User: A phenylalanine sits in a loop at my site on the FCP1 homology domain of mouse carboxy-terminal domain RNA polymerase II polypeptide A small phosphatase 2. How does this 74-residue minibinder meet it?

Target: QDQGRICVVIDLDETLVHSSFKPINNADFIVPVEIEGTTHQVYVLKRPYVDEFLRRMGELFECVLFTASLAKYADPVTDLLDRCGVFRARLFREACVFHQGCYVKDLSRLGRDLRKTVILDNSPASYIFHPENAVPVQSWFDDMADTELLNLIPVFEEL

Starting binder: LDGYEAIIATRIPRSEVEELIEFYEDDIEEIEEFQDGNILYILVFFKKSGALFILEYDLDDSDYWTVYLAEPKR

Predicted complex (target, then binder):
Amino acid sequence: QDQGRICVVIDLDETLVHSSFKPINNADFIVPVEIEGTTHQVYVLKRPYVDEFLRRMGELFECVLFTASLAKYADPVTDLLDRCGVFRARLFREACVFHQGCYVKDLSRLGRDLRKTVILDNSPASYIFHPENAVPVQSWFDDMADTELLNLIPVFEEL
Amino acid sequence: LDGYEAIIATRIPRSEVEELIEFYEDDIEEIEEFQDGNILYILVFFKKSGALFILEYDLDDSDYWTVYLAEPKR
């Protein structure tokens, strides 16, 4: 199945999607988040080429979602985003290590060979314990001309 | 912020902060503004929800605000 494959840990917010607390034109998803009986709507935009990117990554690697946000937001977003079931696991804030005011994604805790583990994350603070394992990606907000995920596919194909 | 846990954070340009607050105008109970070191804070408390927006602006950073949607921890 995934034996011998590189494990790629992939961030959610500002890497694959961007979310707004007010309505936005052409939102791809609207995710309800319940807080003490009141529903708050979160409006989500998909980064250009994210569907093609995830499909290709799932063909090549064991993909794991790893986010510093809480599951009540990230789980529903990922359900809508990951239509092909690319992510083999989802890790949320409780899986992060809080270090010097930041949530760090400590790759040594994943139970995978670090030499075959890569992290794709828009925030360098997320991977300060393992900067040599990172493929950096620019933060994304709403630029529909963005091609960063498309351009990363050949980078990952050479791994 | 004591007693709250952020569910999600997003970044918005400064020009969108006023639009965000205006959008929720009728749902807002209280707004508190203060500065702690180099971080400017705006706290937006909702009338009917225990939710809180925490808006942070780092005076040493660029034109973006970080907006947290937060809930009471207990």

Model: That is target F21, and binder I8, T10, L20, Y24, F53, V67 and L69 gather around it. Nearby, binder I7 lies against target V33, I35, L70 and K72. Every structure and binding outcome here is computed, and none is measured.

User: Would the I8V mutant bind the target better or worse than the starting binder?

Model: Better, by prediction. Valine on the binder's first strand touches target F21 and Y73, as isoleucine does. It is one carbon smaller, but these unchanged contacts do not explain the gain. This mutant becomes the working design, the best so far, on which further replacements are made and judged.

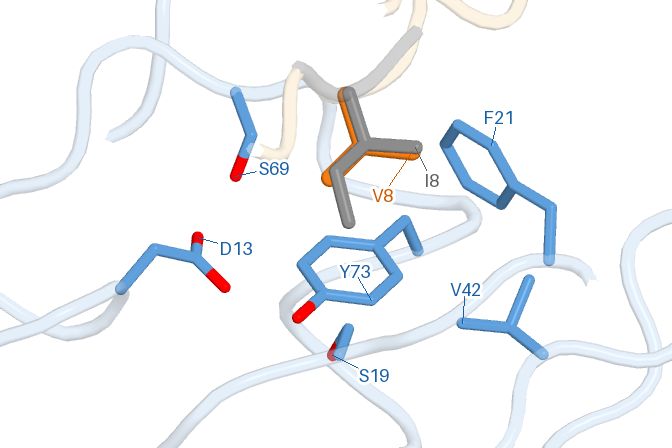
Binder I8V near target F21, S69 and Y73, with the old side chain gray, the new one orange and target residues blue. Here and below, any dashes link polar atoms that lie close in one sampled model; the text counts only contacts that most of the models share.

User: Is binding worse or better with Y24I, F46S and A51S?

Model: Far worse, as modelled. In the working design, binder Y24 hydrogen-bonds to the backbone of target F21, binder F46 rests on target H40, and binder A51 meets target I35 and H40. The mutant cannot be placed reliably, so its contacts are unknown. Losing the tyrosine hydroxyl and some nonpolar surface may contribute, but no replacement can be singled out. None is kept.

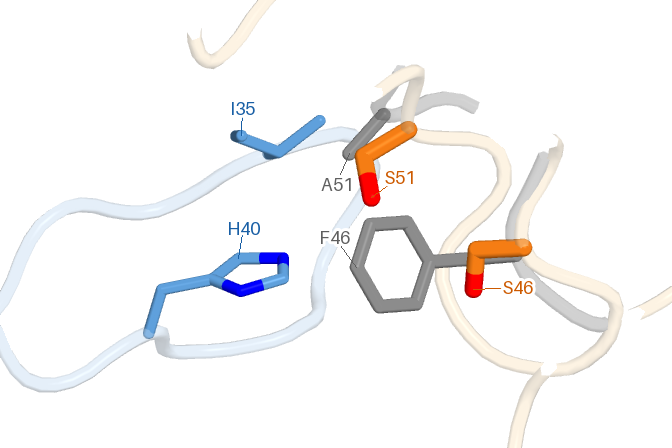
Binder A51S and F46S beside target I35 and H40.

User: Characterise the binding outcome of I7Q, Y24N and Y68I.

Model: Predicted binding is severely impaired. Beforehand, binder I7 covers its largely nonpolar patch and shares a backbone hydrogen bond with target L70, while binder Y24 bonds to target F21 and binder Y68 only grazes it. No trustworthy bound arrangement emerges afterward. Polar glutamine plausibly suits that patch poorly, though the other replacements may share the blame. The working design stands.

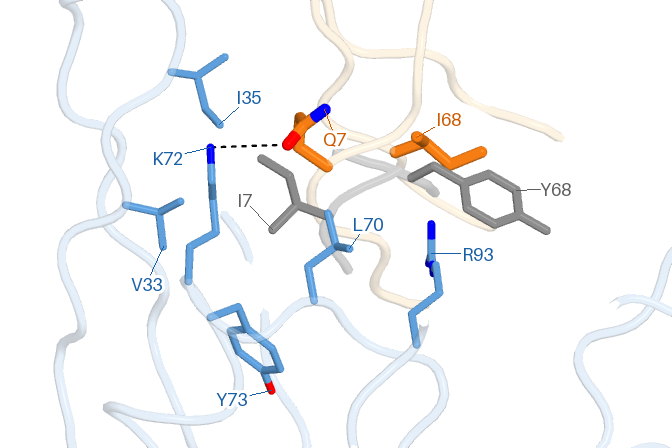
Binder I7Q and Y68I with target V33, I35, L70 and K72.

User: Are A6P, L55F and D61T together expected to enhance or reduce affinity?

Model: They are expected to enhance it, and all three are carried forward. Binder P6 retains alanine's backbone hydrogen bond to target R93, while positions 55 and 61 have no lasting target contact before or after. Elsewhere, binder L20 gains contact with target K22, and binder S49 settles against target H40. Proline may stiffen the backbone helpfully, but its effect is not isolated.

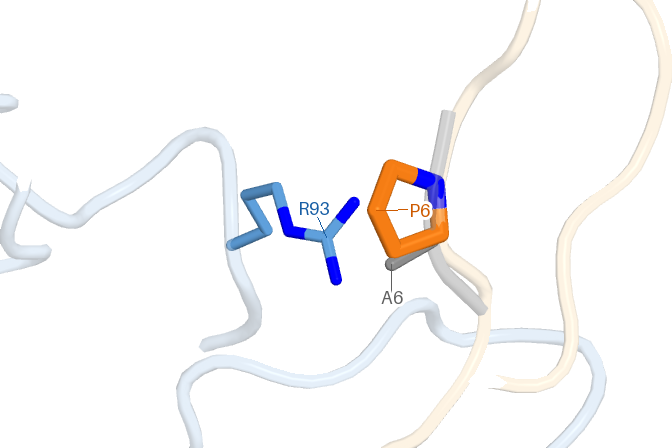
Binder A6P next to target R93.

User: Would the Y57F mutant outcompete the working design for the target?

Model: Plausibly not; they look evenly matched in the prediction. Neither ring at this fourth-strand position engages the target consistently, which may be why removing the hydroxyl matters little. Binder Y57 stays.

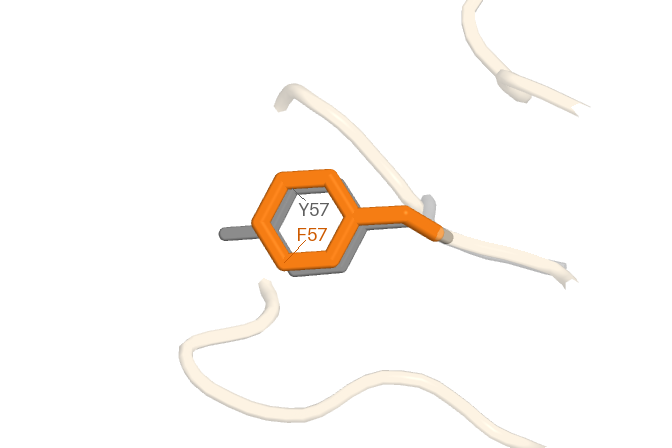
Binder Y57F, with no target residue close enough to draw.

User: Would a mutant with F23Y, F46L and Y64R bind better or worse than the working design?

Model: Far better, by prediction. Binder Y23, in the first helix, keeps phenylalanine's contacts with target K22 and P23. Binder L46 only brushes target H40, where the larger ring rests against it, and binder R64 takes over tyrosine's contact with target F141. Binder R11 gains a backbone hydrogen bond to target E14, and binder E19 leans on target K22, although binder E16 comes near the similarly charged target D142. The gain cannot be assigned to one replacement, and all three enter the working design.

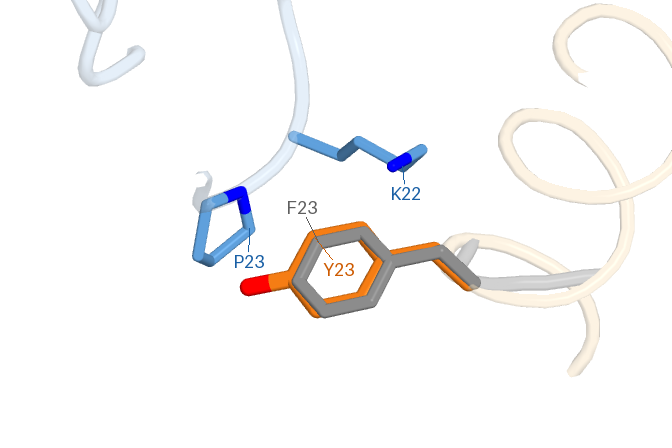
Binder F23Y beside target K22 and P23.

User: Is binding worse or better with S49Y, A51Y and L69W?

Model: Much worse, as computed. Binder S49 touches target I35, T38 and H40 and hydrogen-bonds to that histidine, whereas tyrosine merely rests against H40. Binder Y51 and W69 keep their predecessors' contacts and also reach target H40, Y51 with a hydrogen bond. Meanwhile binder I7 loses target V33, and binder E71 approaches the like charge of target E36. The added bulk may crowd this area and shift the binder. The set is dropped.

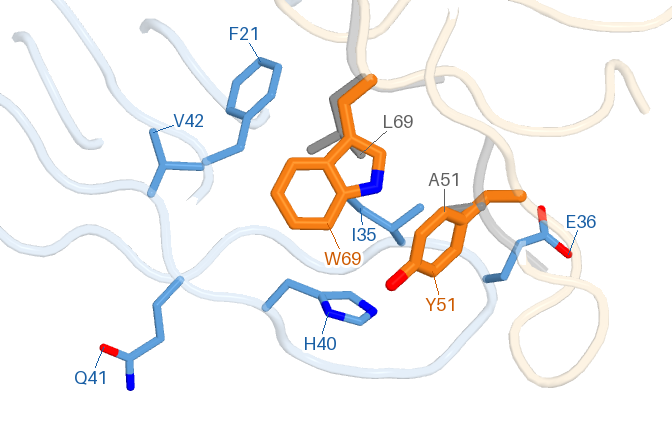
Binder L69W and A51Y near target F21, I35, E36 and H40.

User: Characterise the binding outcome of V8I.

Model: Predicted binding is essentially unchanged. Isoleucine keeps target F21 and Y73 but lacks the contact valine now makes with target S69. Packing also lapses between binder L20 and target K22, and between binder E71 and target K72. Valine's earlier advantage may depend on the surrounding sequence. Binder V8 remains.

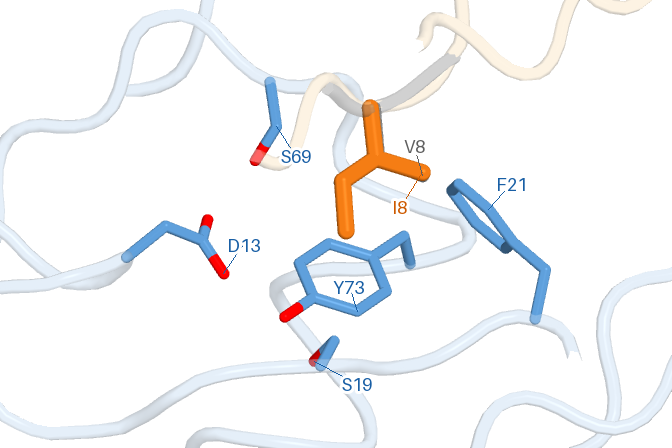
Binder V8I among target F21, S69 and Y73.

User: Are V8F, K48E and R64Y expected to enhance or reduce affinity?

Model: They are expected to reduce it. Binder F8 keeps target F21 and Y73 and trades target S69 for V42. Binder positions 48 and 64 still touch target T38 and F141, respectively, while the backbone hydrogen bond of binder R11 moves from target E14 to H18. Phenylalanine may nudge the first strand, but the other replacements also make the binder more negative, so the cause is unresolved. None is adopted.

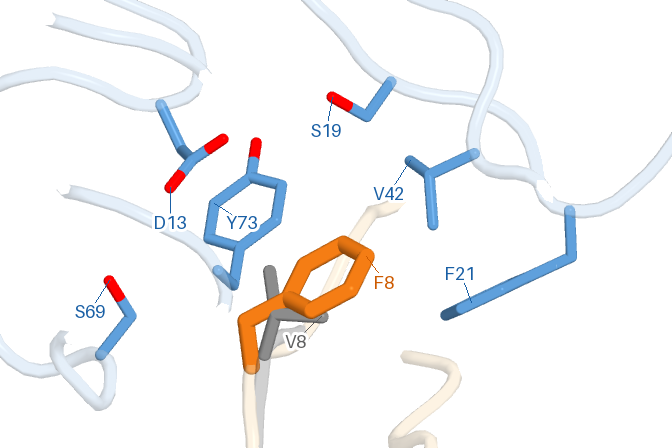
Binder V8F with target F21, V42, S69 and Y73.

User: Would a mutant with R11K, E19D and Y23E outcompete the working design?

Model: Plausibly not; the two are predicted to be about level. Binder R11 has a salt bridge and backbone hydrogen bond to target E14, plus hydrogen bonds to target N122 and S139. Lysine gives these up, keeps target F141 and makes a backbone hydrogen bond to target H18. The shorter binder D19 touches target K22 without the salt bridge, and binder E23 still meets target K22 and P23. The contacts do not explain why these losses cost so little. The working design is retained.

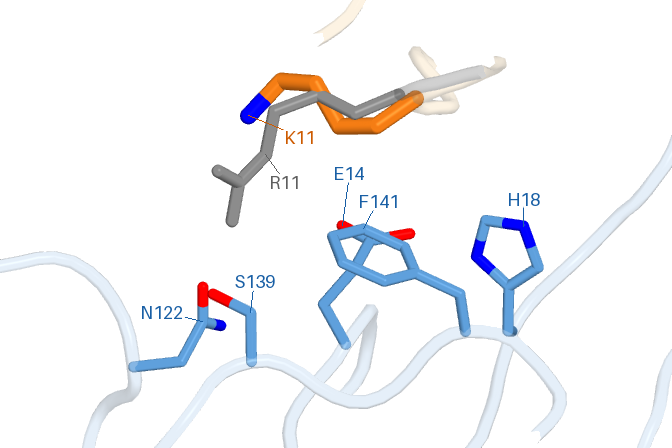
Binder R11K near target E14, H18, N122, S139 and F141.

User: Would V8I, I28V and K48R make the binder bind better or worse?

Model: Neither; it is modelled as about the same. Binder I8 again lacks valine's contact with target S69, and loop position 28 has no persistent target contact either way. Binder R48 only skims target T38, which lysine lies against, and binder E19 stops packing against target K22. Nothing is carried forward.

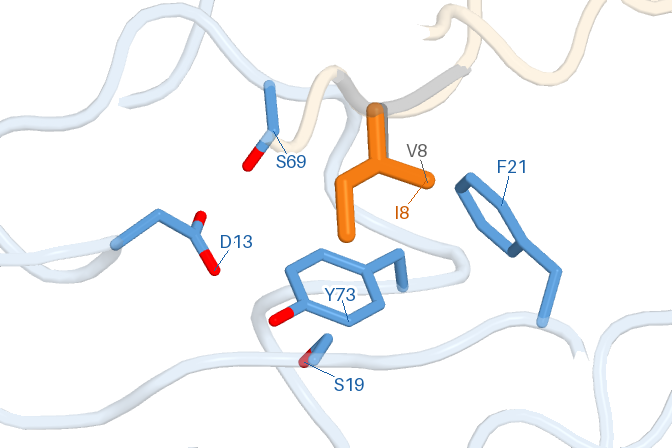
Binder V8I beside target S19, F21, S69 and Y73.

User: Is binding worse or better with R11H, K48L and R74H?

Model: Neither, according to the prediction. Binder H11 hydrogen-bonds to target E14 but loses arginine's salt bridge and its reach to target N122, S139 and F141. Binder L48 keeps target T38, and binder H74 hydrogen-bonds to target E36, which arginine hardly reaches. Gains and losses may cancel, or each may be minor. The working design stays.

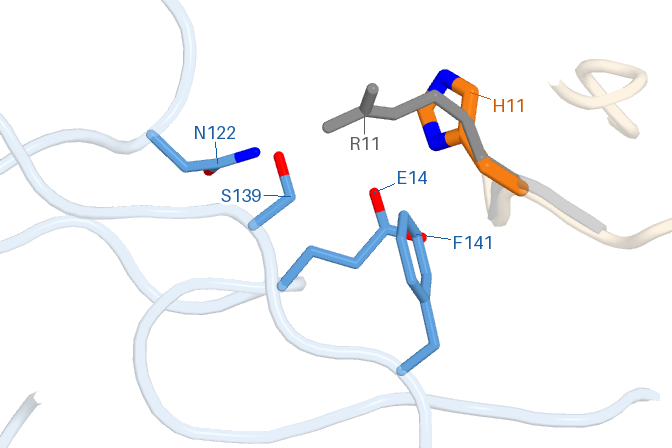
Binder R11H with target E14, N122, S139 and F141.

User: Characterise the binding outcome of K48G.

Model: Computed binding is about unchanged. Removing this loop side chain ends its contact with target T38, and neighboring binder S49 no longer packs against target I35 and H40. The lysine therefore seems to contribute little, but glycine offers no gain and is not kept.

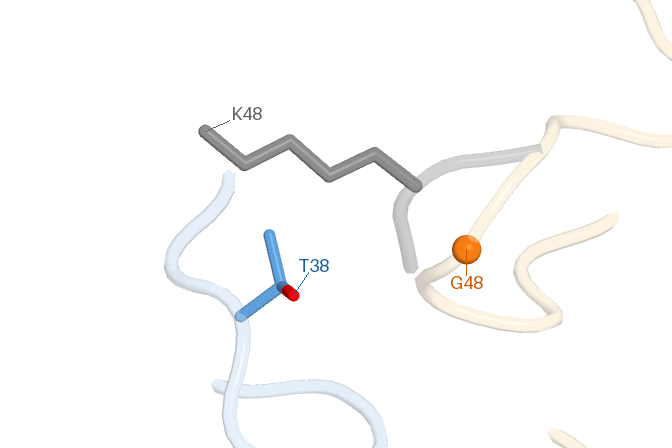
Binder K48G next to target T38.

User: Are V8H, D60E and Y68S expected to enhance or reduce affinity?

Model: They are expected to do neither. Binder H8 keeps target F21 and Y73, reaches target D13 and adds hydrogen bonds to target S19, S69 and Y73. Binder position 60 remains disengaged, and position 68 still just grazes target F21. The new bonds may be offset by the cost of burying a polar ring, or by binder R11 losing its bonds to target E14. The working design holds.

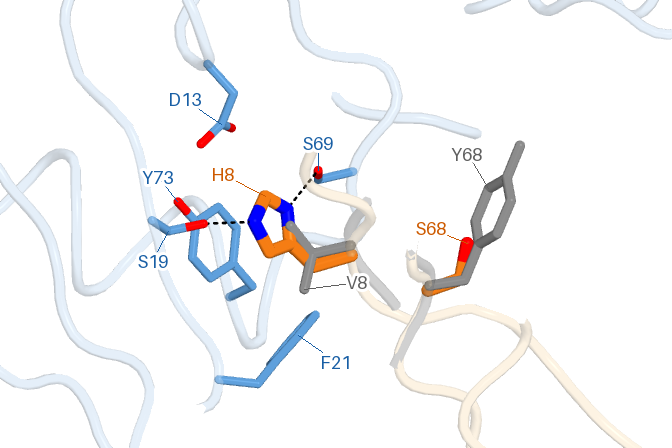
Binder V8H and Y68S near target D13, S19, F21, S69 and Y73.

User: Would the I7T mutant outcompete the working design?

Model: No, it is predicted to lose by a wide margin. Threonine still touches target L70 and K72, but loses target V33 and I35 and the backbone hydrogen bond with L70. Binder R11 also loses its bonds to target E14, and new contacts, such as binder V8 with target V42, do not compensate. Since this replacement stands alone, it suggests that isoleucine's larger nonpolar side chain anchors the first strand. Binder I7 stays.

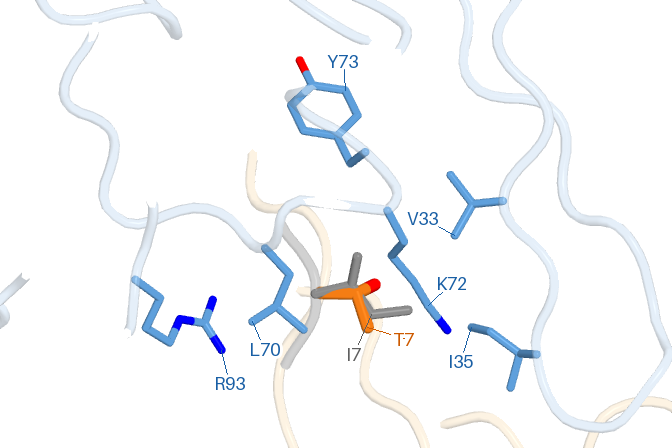
Binder I7T among target V33, I35, L70 and K72.

User: Which design is best overall?

Model: The one carrying A6P, I8V, F23Y, F46L, L55F, D61T and Y64R. It is predicted to bind far better than the start, with a confidently modelled interface.

Final binder: LDGYEPIVATRIPRSEVEELIEYYEDDIEEIEEFQDGNILYILVFLKKSGALFIFEYDLDTSDRWTVYLAEPKR

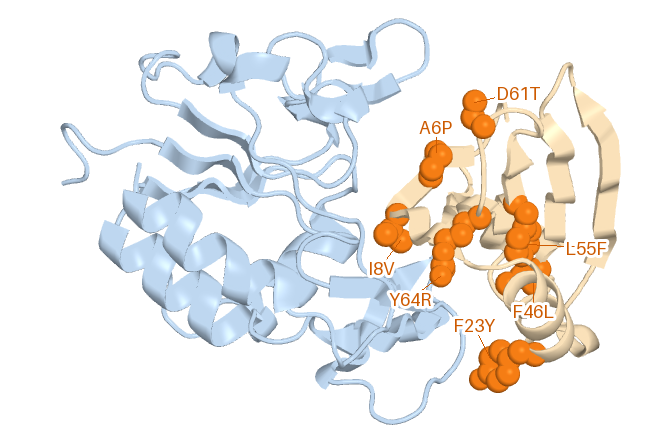
The whole final complex, with the target pale blue, the binder pale orange and side chains that differ from the start as orange spheres.

User: What does this target want from a binder?

Model: The predictions most clearly favor nonpolar isoleucine at binder position 7, covering target V33 and I35 with its backbone paired to target L70. The favored design also encloses target F21 with binder V8, T10, L20, F53, V67 and L69, and bonds to its backbone through binder Y24. Both mutants lacking that tyrosine fare far worse, though each has other replacements. Valine suits binder position 8, while isoleucine and histidine appear tolerated.

Around this core, binder E5, R11, E19 and E71 form salt bridges with target R93, E14, K22 and K72, respectively, yet binder positions 11 and 19 seem forgiving, as does 48. Binder P6, F55 and T61 are favored as a group, as are Y23, L46 and R64. Near target I35 and H40, the predictions prefer small residues at binder positions 49 and 51 with leucine at 69. They argue against filling all three with large aromatics, and against a polar side chain at position 7.